User: The target is a putative repeat protein of the TIGR04042 family from Prauserella, possibly just one domain: MPEVYFHVRWPDGVSRRFYSPSTVIEEHLRTGGRYRIGDFLERTRAALVVASERVAAVHGFPCGRAAATVVALDDLATDLPADAAVLVERFDR

The starting antibody Fv: VH: QVQLVQSGAEVKKPGASVKVSCKASGFKVNDGYTHWVRQAPGQRLEWMGWIFILLAVTIYDAKFQGRVTITRDTSASTAYMELSSLRSEDTAVYYCARNRDFNGDLSVWGQGTLVTVSS VL: DIVMTQSPDSLAVSLGERATINCKSSQSLYDRLSGKIKLAWYQQKPGQPPKLLIYWASTRASGVPDRFSGSGSGTDFTLTISSLQAEDVAVYYCKQRSGGHTFGGGTKVEIK

Computed backbone of the complex, before any changes:
Amino acid sequence: MPEVYFHVRWPDGVSRRFYSPSTVIEEHLRTGGRYRIGDFLERTRAALVVASERVAAVHGFPCGRAAATVVALDDLATDLPADAAVLVERFDR
Amino acid sequence: QVQLVQSGAEVKKPGASVKVSCKASGFKVNDGYTHWVRQAPGQRLEWMGWIFILLAVTIYDAKFQGRVTITRDTSASTAYMELSSLRSEDTAVYYCARNRDFNGDLSVWGQGTLVTVSS
Amino acid sequence: DIVMTQSPDSLAVSLGERATINCKSSQSLYDRLSGKIKLAWYQQKPGQPPKLLIYWASTRASGVPDRFSGSGSGTDFTLTISSLQAEDVAVYYCKQRSGGHTFGGGTKVEIK
Repeated sequence: MPEVYFHVRWPDGVSRRFYSPSTVIEEHLRTGGRYRIGDFLERTRAALVVASERVAAVHGFPCGRAAATVVALDDLATDLPADAAVLVERFDR
Repeated sequence: QVQLVQSGAEVKKPGASVKVSCKASGFKVNDGYTHWVRQAPGQRLEWMGWIFILLAVTIYDAKFQGRVTITRDTSASTAYMELSSLRSEDTAVYYCARNRDFNGDLSVWGQGTLVTVSS
Repeated sequence: DIVMTQSPDSLAVSLGERATINCKSSQSLYDRLSGKIKLAWYQQKPGQPPKLLIYWASTRASGVPDRFSGSGSGTDFTLTISSLQAEDVAVYYCKQRSGGHTFGGGTKVEIK
């Protein structure tokens, strides 16, 4: 599965780029989609756990970069209000 | 009811290792962090590290890097902290703690586990 | 690393009087993304684990009495107990989580 990067604009107006080891993330997020932070984290965790499992099935060990993405997203979301939202801007291949 | 229950007090000799358990109830085990904090007698609290439960990703304070290992068993709703190459200055009460909401501050604490390292 | 300095090391206050505890960080604890200050206050009574009192510098945790208030921004923070009660005898710690995790040295509050 090809790697993909997704760009997300956060409540501070800053766009940040995140790694996914596979295109599964595109099944959970849509370009131009606006998601409340809790929903966004649920979608990204689901997608990146699946992607990590696929890497582990092929290579015999989980994807450390996928785990790093999950933690980075969770850290950025910490302390945000429940009604905060993010905008998925685009995907790079 | 949300609580963390830790394993009992331990007495160890210098050079040994100790592994403290922290069992959670009333939480979704997979959606947060478990932190470990220690307190030597009469001293300030020291943060040791955390584990992101879902993926077992850990971060350790530099002071403990190389000696501490934090793990989890999600089927048992339990996190563990193992400290190796024990010295007398590692005598302390060891706490596990968790945040509950999107706030990252430690609102739920275990009862503490006294580890005594004596020669 | 962010250094956290508390003052005083201890203080004695008469029942019903005001207790003021200071905490200073070596760097700003303000998080631009969340708009929050990543500073908390914990109370620890003898033989007990710490208890979260204040988070985001000034927000009281659930169940914490109104006599506890936190203030400050940037690098200088204050915990105030407006009318000291007997059950408030404890050690109070500030804690930052803006860069790593660091507790202050603690302030022991006693009844005069």

Where do they meet?

Model: The site is a helical face carrying target Arg45, Ala67, Val70, Val71 and Asp74, together with the loop around Asp79. VH covers the helices, while VL gathers around Asp79 and reaches Trp10. Numbering is sequential along each chain. Every structure and binding change here is a computed prediction, not an observation.

User: VH Phe102, in CDR-H3, shares a backbone hydrogen bond with target Asp79. Does F102L reduce the predicted affinity?

Model: Yes, it reduces it, so the starting design remains the baseline. Leucine keeps that backbone bond, and the contacts don't explain the loss.

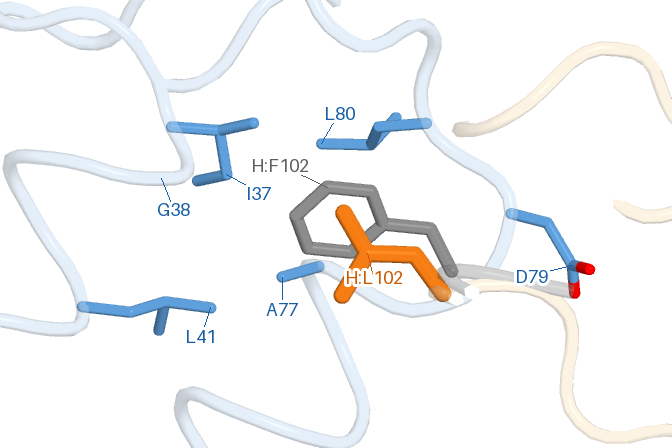
VH F102L near target Leu41, Ala77 and Asp79, with the old side chain gray, the new one orange and the target blue. Throughout, dashed lines are the polar contacts of just the one model drawn; the text follows the consensus of the predictions, so the two can differ.

User: VH Tyr33, in CDR-H1, rests against target Asp74 and hydrogen bonds to it. Y33F: keep or toss?

Model: Toss; predicted binding worsens sharply. Phenylalanine makes no lasting contact, probably because it lacks the hydroxyl that pairs with the aspartate.

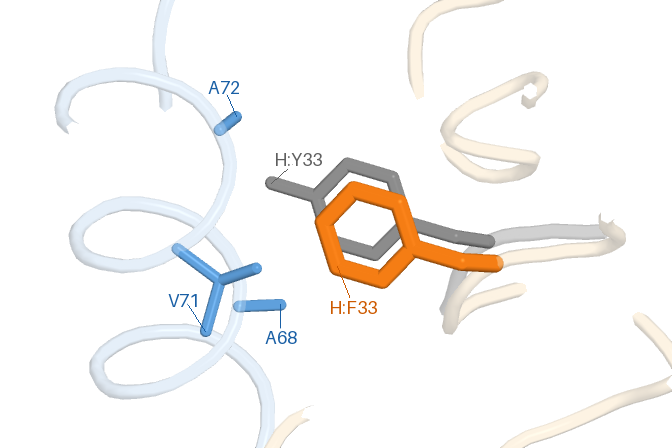
VH Y33F near target Ala68, Val71 and Ala72, with the old binder laid onto the new pose.

User: VH Asp31, also in CDR-H1, has no stable contact. What is the expected outcome of D31Y?

Model: Probably diminished binding, so the baseline stands. Tyrosine lies against target Arg45, but VH Leu54 loses its contact there. The ring may merely displace a neighbour, while removing a negative charge suited to the arginine.

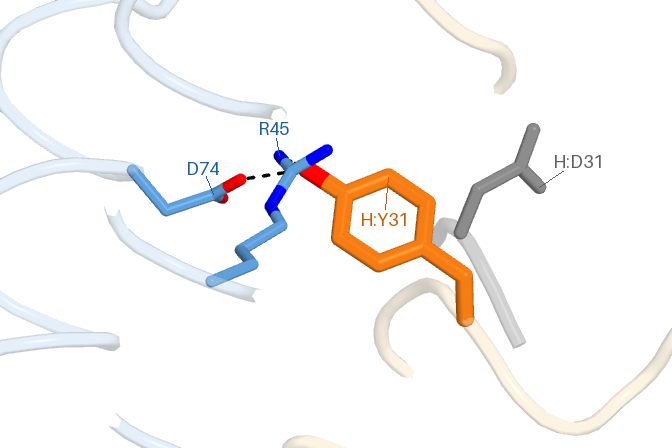
VH D31Y with target Arg45 and Asp74.

User: VH Val57, in CDR-H2, sits against target Ala67 and Val71. Is V57I a help, a hindrance, or neither?

Model: A large predicted hindrance, and it is dropped. Isoleucine keeps Ala67 but trades Val71 for Val70, suggesting that the spot is too snug for an extra carbon.

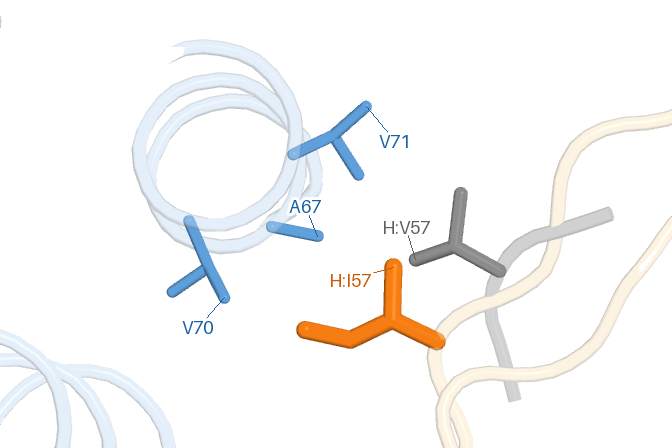
VH V57I with target Ala67, Val70 and Val71.

User: VH Asn99, in CDR-H3, makes no consistent contact. What's the verdict on N99R?

Model: Favourable: predicted binding improves, and this mutant becomes the baseline. Arginine hydrogen bonds to target Thr78. Its length probably bridges a gap that asparagine cannot, and its charge may suit the acidic surroundings.

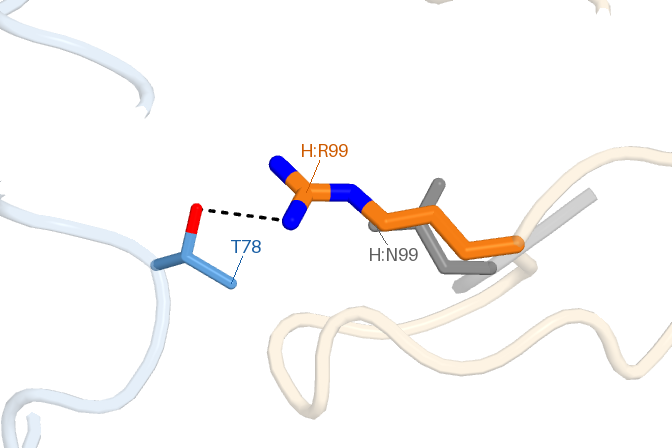
VH N99R with target Thr78.

User: Now VH Phe52, in CDR-H2, touches target Arg45, Val70 and Val71, and VH Phe102 grazes Thr78 and Asp79. VL Lys38, in CDR-L1, forms a salt bridge with Asp79. Do VH F52H, VH F102L and VL K38R together reduce affinity?

Model: No, predicted affinity seems about steady, and the baseline stays. His52 only brushes Val70 and Asp74, Leu102 settles against Asp74, and Arg38 keeps the salt bridge while bonding to the Thr78 backbone. VL Leu33 loses target Pro11 and Leu80. Gains and losses may cancel.

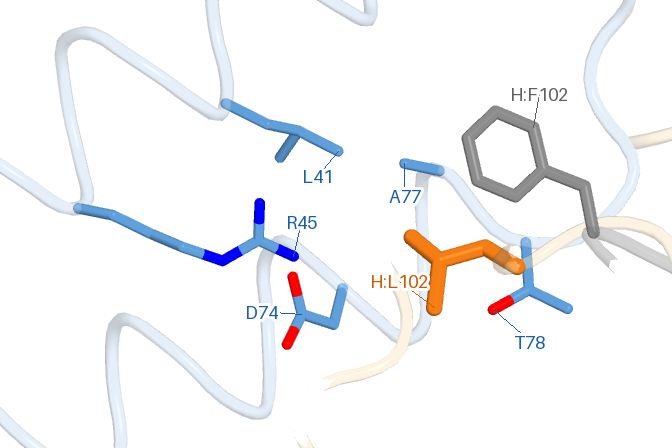
VH F102L with target Leu41, Asp74, Ala77 and Thr78.

User: VL Gly99, in CDR-L3, has no steady hold on the target. Does G99N reduce affinity?

Model: No, it leaves predicted affinity about as is, and isn't carried forward. Asparagine finds no partner either, so the position probably lies outside the interface.

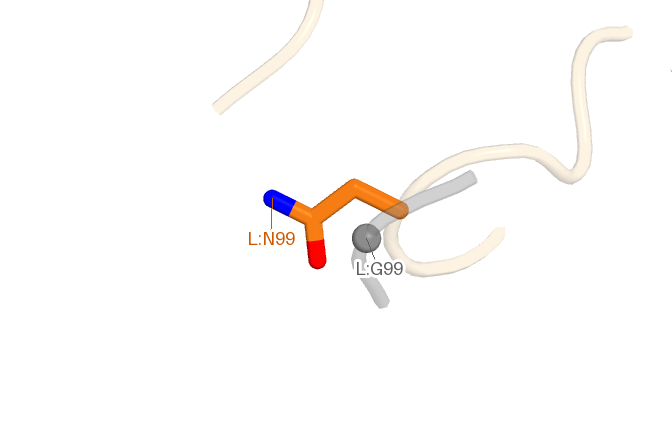
VL G99N, with no target residue close enough to draw.

User: The baseline still has VH Phe52 against target Arg45, Val70 and Val71, and VL Lys38 paired with Asp79. F52H with K38R alone: keep or toss?

Model: Toss; predicted binding worsens. His52 again skims Val70 and Asp74, so lost hydrophobic packing may be the cost. Arg38 forms salt bridges with Asp75 and Asp79 and bonds to the Asp75 backbone. The same pair breaks even with VH F102L, suggesting that leucine helps in this setting, despite its loss in the starting design.

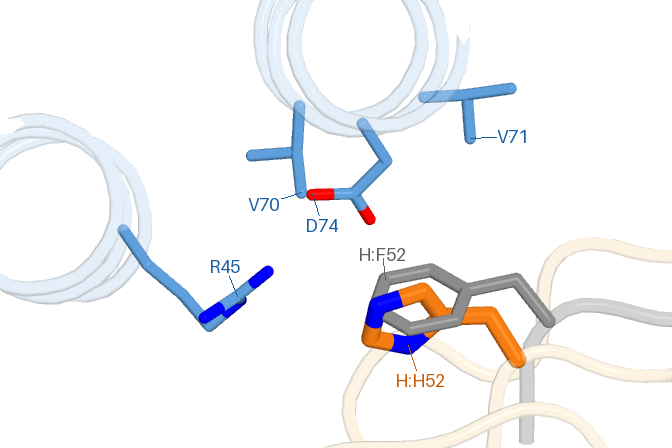
VH F52H with target Arg45, Val70, Val71 and Asp74.

User: VH Asp31 now grazes target Arg45, VH Arg99 bonds to Thr78, and VL Ser34, in CDR-L1, leans on Asp79. What is the expected outcome of VH D31S, VH R99E and VL S34L?

Model: Probably greatly diminished binding; the baseline holds. The mutant has no reliably predicted placement, so its contacts can't be read. Glutamate could be repelled by the target's aspartates, or leucine could crowd Asp79, but no single mutation can be blamed.

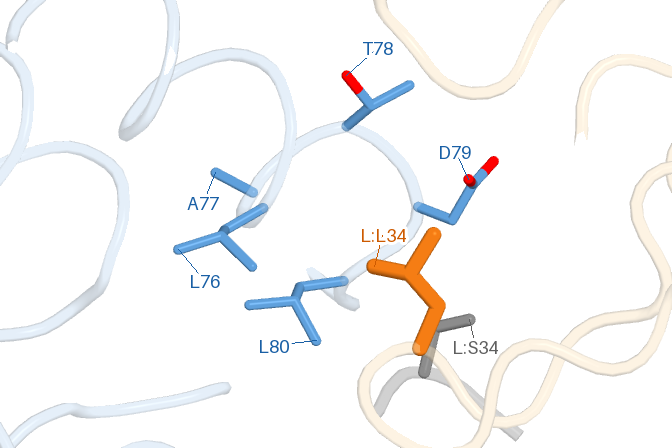
VL S34L near target Thr78, Asp79 and Leu80, with the mutant laid onto the earlier design's pose.

User: VH Leu55, in CDR-H2, touches target Ala67 and Val70, VH Phe102 grazes Thr78 and Asp79, and VL Lys38 pairs with Asp79. Are L55M, F102L and K38R together a help, a hindrance, or neither?

Model: A predicted help, and all three enter the baseline. Met55 keeps leucine's contacts and reaches Val49, Leu102 meets Asp74, and Arg38 holds both Asp79 and the Thr78 backbone. Flexible methionine may fill the hydrophobic patch better, while arginine offers more hydrogen bond donors than lysine. The credit belongs to the combination.

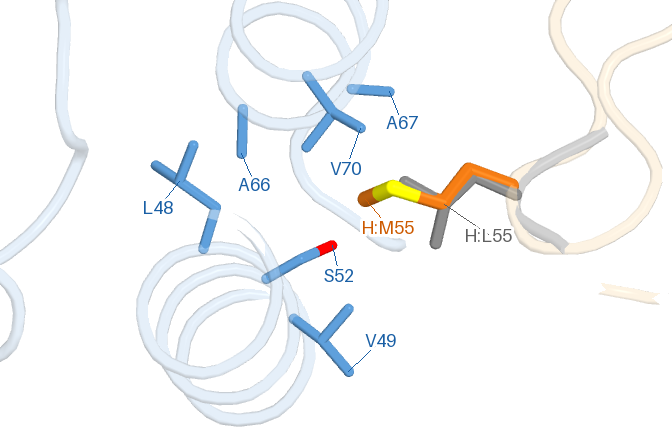
VH L55M with target Val49, Ala67 and Val70.

User: In VH, Phe52 now touches target Arg45 and Val70, Met55 covers Val49, Ala67 and Val70, and Leu102 meets Asp74. What's the verdict on F52H, M55F and L102F?

Model: Neutral. Predicted binding is about unchanged, so the baseline stays. His52 keeps only Val70, while Phe55 adds Leu48 and Ser52, and Phe102 adds Leu41 and Ala77. The larger rings may just offset what histidine gives up.

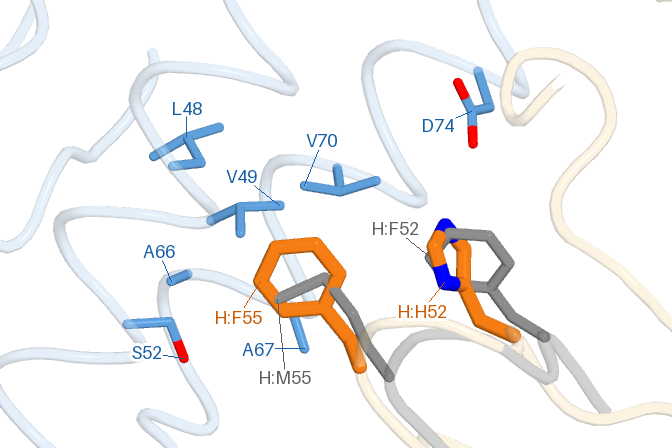
VH M55F and F52H with target Leu48, Val49, Ser52, Ala67 and Val70.

User: VH Arg99 now only brushes target Thr78, VH Leu102 lies against Asp74, and VL Ser34 against Asp79. Do VH R99K, VH L102Y and VL S34G reduce affinity?

Model: Yes, predicted affinity seems to decrease, and none is kept. Lys99 still brushes Thr78, and Gly34 skims Asp79 and Leu80. Tyr102 contacts Ile37, Ala77 and Thr78 and bonds to the backbone of Leu80 and Pro81. However, VL Arg38 loses its Thr78 bond, and VL Asp31 sits close to the like-charged Asp79. Disturbing that loop's partners may outweigh tyrosine's gains.

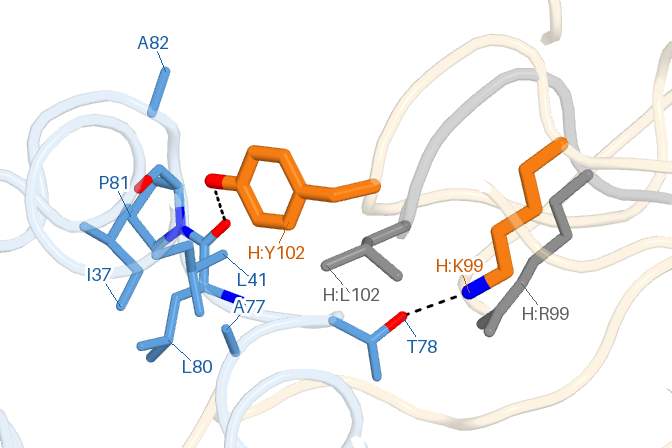
VH L102Y and R99K with target Ile37, Ala77, Thr78, Leu80 and Pro81.

User: VH Phe52 touches target Arg45 and Val70, while VH Asp105, in CDR-H3, has no stable contact. Do F52H and D105S reduce affinity?

Model: No, they raise predicted affinity, giving a new baseline. His52 now nestles against Val71 and Asp74 and hydrogen bonds to Asp74, which VH Tyr33 releases. VH Trp50 loses Val71, but VH Leu102 gains Ala77 and VL Lys36 bonds to the Asp79 backbone. Ser105 makes no lasting contact, though removing an acid may ease repulsion from the target. Neither mutation is tested alone, and earlier His52 mutants show no gain, so context probably matters.

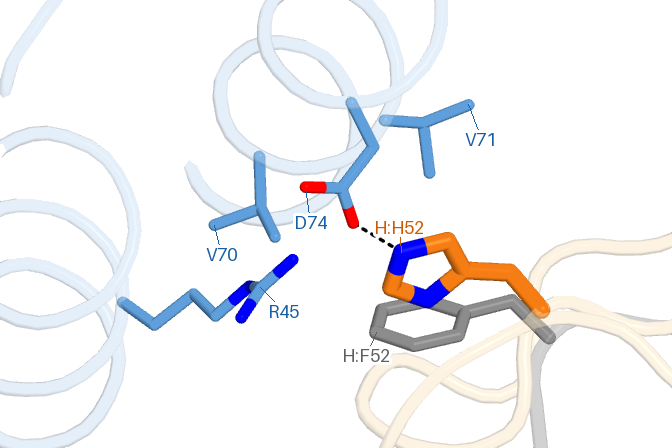
VH F52H with target Arg45, Val70, Val71 and Asp74.

User: VL Arg38 has its salt bridge with target Asp79 and its bond to the Thr78 backbone. R38Q: keep or toss?

Model: Toss; predicted binding falls steeply. Glutamine hydrogen bonds to Asp79 but offers no charge and misses Thr78. VL Lys36 also loses its backbone bond, VL Leu33 leaves Trp10, and VH Leu102 leaves Ala77. A positive charge here appears to steady the surrounding interface.

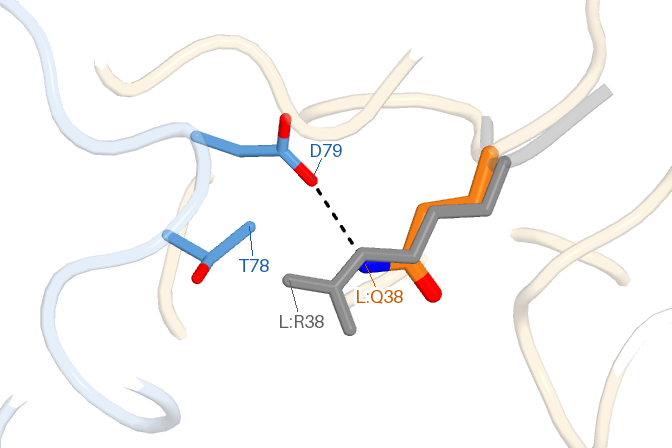
VL R38Q with target Thr78 and Asp79.

User: VH His52 engages target Val71 and Asp74, VH Met55 touches Ala67 and Val70, and VL Arg38 holds Thr78 and Asp79. What is the expected outcome of H52Y, M55F and R38K?

Model: Probably diminished binding, so the baseline stands. Tyr52 bonds to Arg45 and touches Val70 and Val71, Phe55 adds Leu48 and Val49, and VH Tyr33 and Arg99 engage Asp74. But Lys38 only grazes Asp79, VH Gly104 loses its bond to Asp79, and VH Asp31 loses a salt bridge with Arg45. The looser hold on Asp79 is a plausible cause, though the mutations can't be separated.

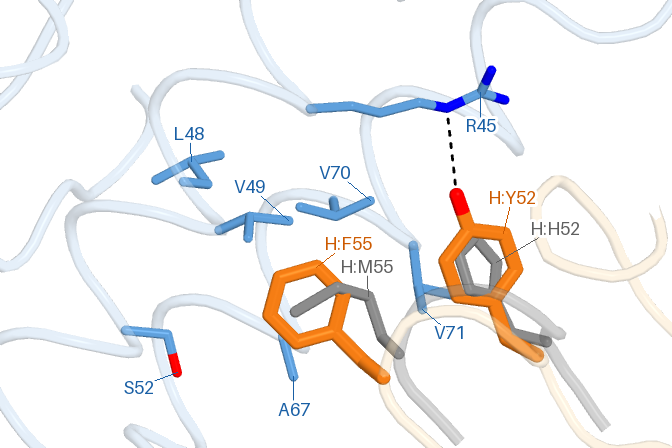
VH M55F and H52Y with target Arg45, Leu48, Val49, Val70 and Val71.

User: Which design is best overall?

Model: The one with VH F52H, L55M, N99R, F102L and D105S, plus VL K38R. It has a confidently modelled interface and is predicted to bind far better than the start: VH: QVQLVQSGAEVKKPGASVKVSCKASGFKVNDGYTHWVRQAPGQRLEWMGWIHILMAVTIYDAKFQGRVTITRDTSASTAYMELSSLRSEDTAVYYCARRRDLNGSLSVWGQGTLVTVSS VL: DIVMTQSPDSLAVSLGERATINCKSSQSLYDRLSGKIRLAWYQQKPGQPPKLLIYWASTRASGVPDRFSGSGSGTDFTLTISSLQAEDVAVYYCKQRSGGHTFGGGTKVEIK

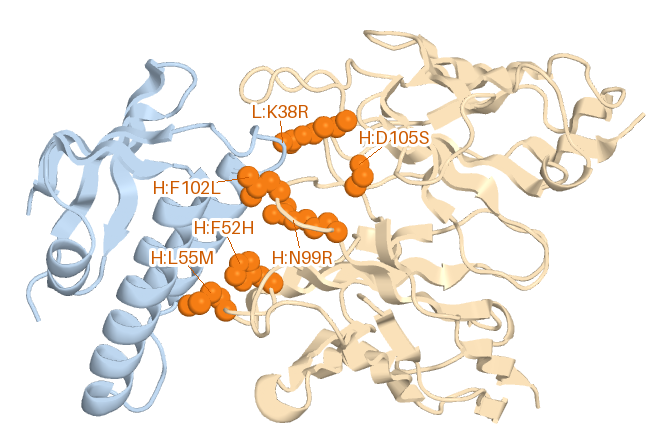
The final complex, with the target pale blue, the binder pale orange and the changed side chains as orange spheres.

User: What does this target want from a binder?

Model: The predictions favor surrounding target Asp79 with positive charges and hydrogen bond donors. VL Arg38 and Arg97 supply salt bridges, supported by VL Lys36 and Trp56 and the backbone of VH Leu102 and Gly104. Nearby Thr78 suits a long donor, VH Arg99. Asp74 appears to need a polar partner, either VH Tyr33 or, in the right setting, VH His52.

The patch of Val49, Ala67, Val70 and Val71 favors well-fitted hydrophobic side chains, namely VH Leu54, Met55 and Val57. At the edges, VL Leu33 covers Trp10 and Leu76, VH Asp31 pairs with Arg45, and VH Lys28 with Glu42.

The predictions argue against removing the charge at VL position 38, enlarging VH Val57, putting tyrosine at VH position 31, or leaving Asp74 without a donor. Extra aromatic contacts bring no net gain in these mutants, particularly when the hold on the Asp79 loop slips.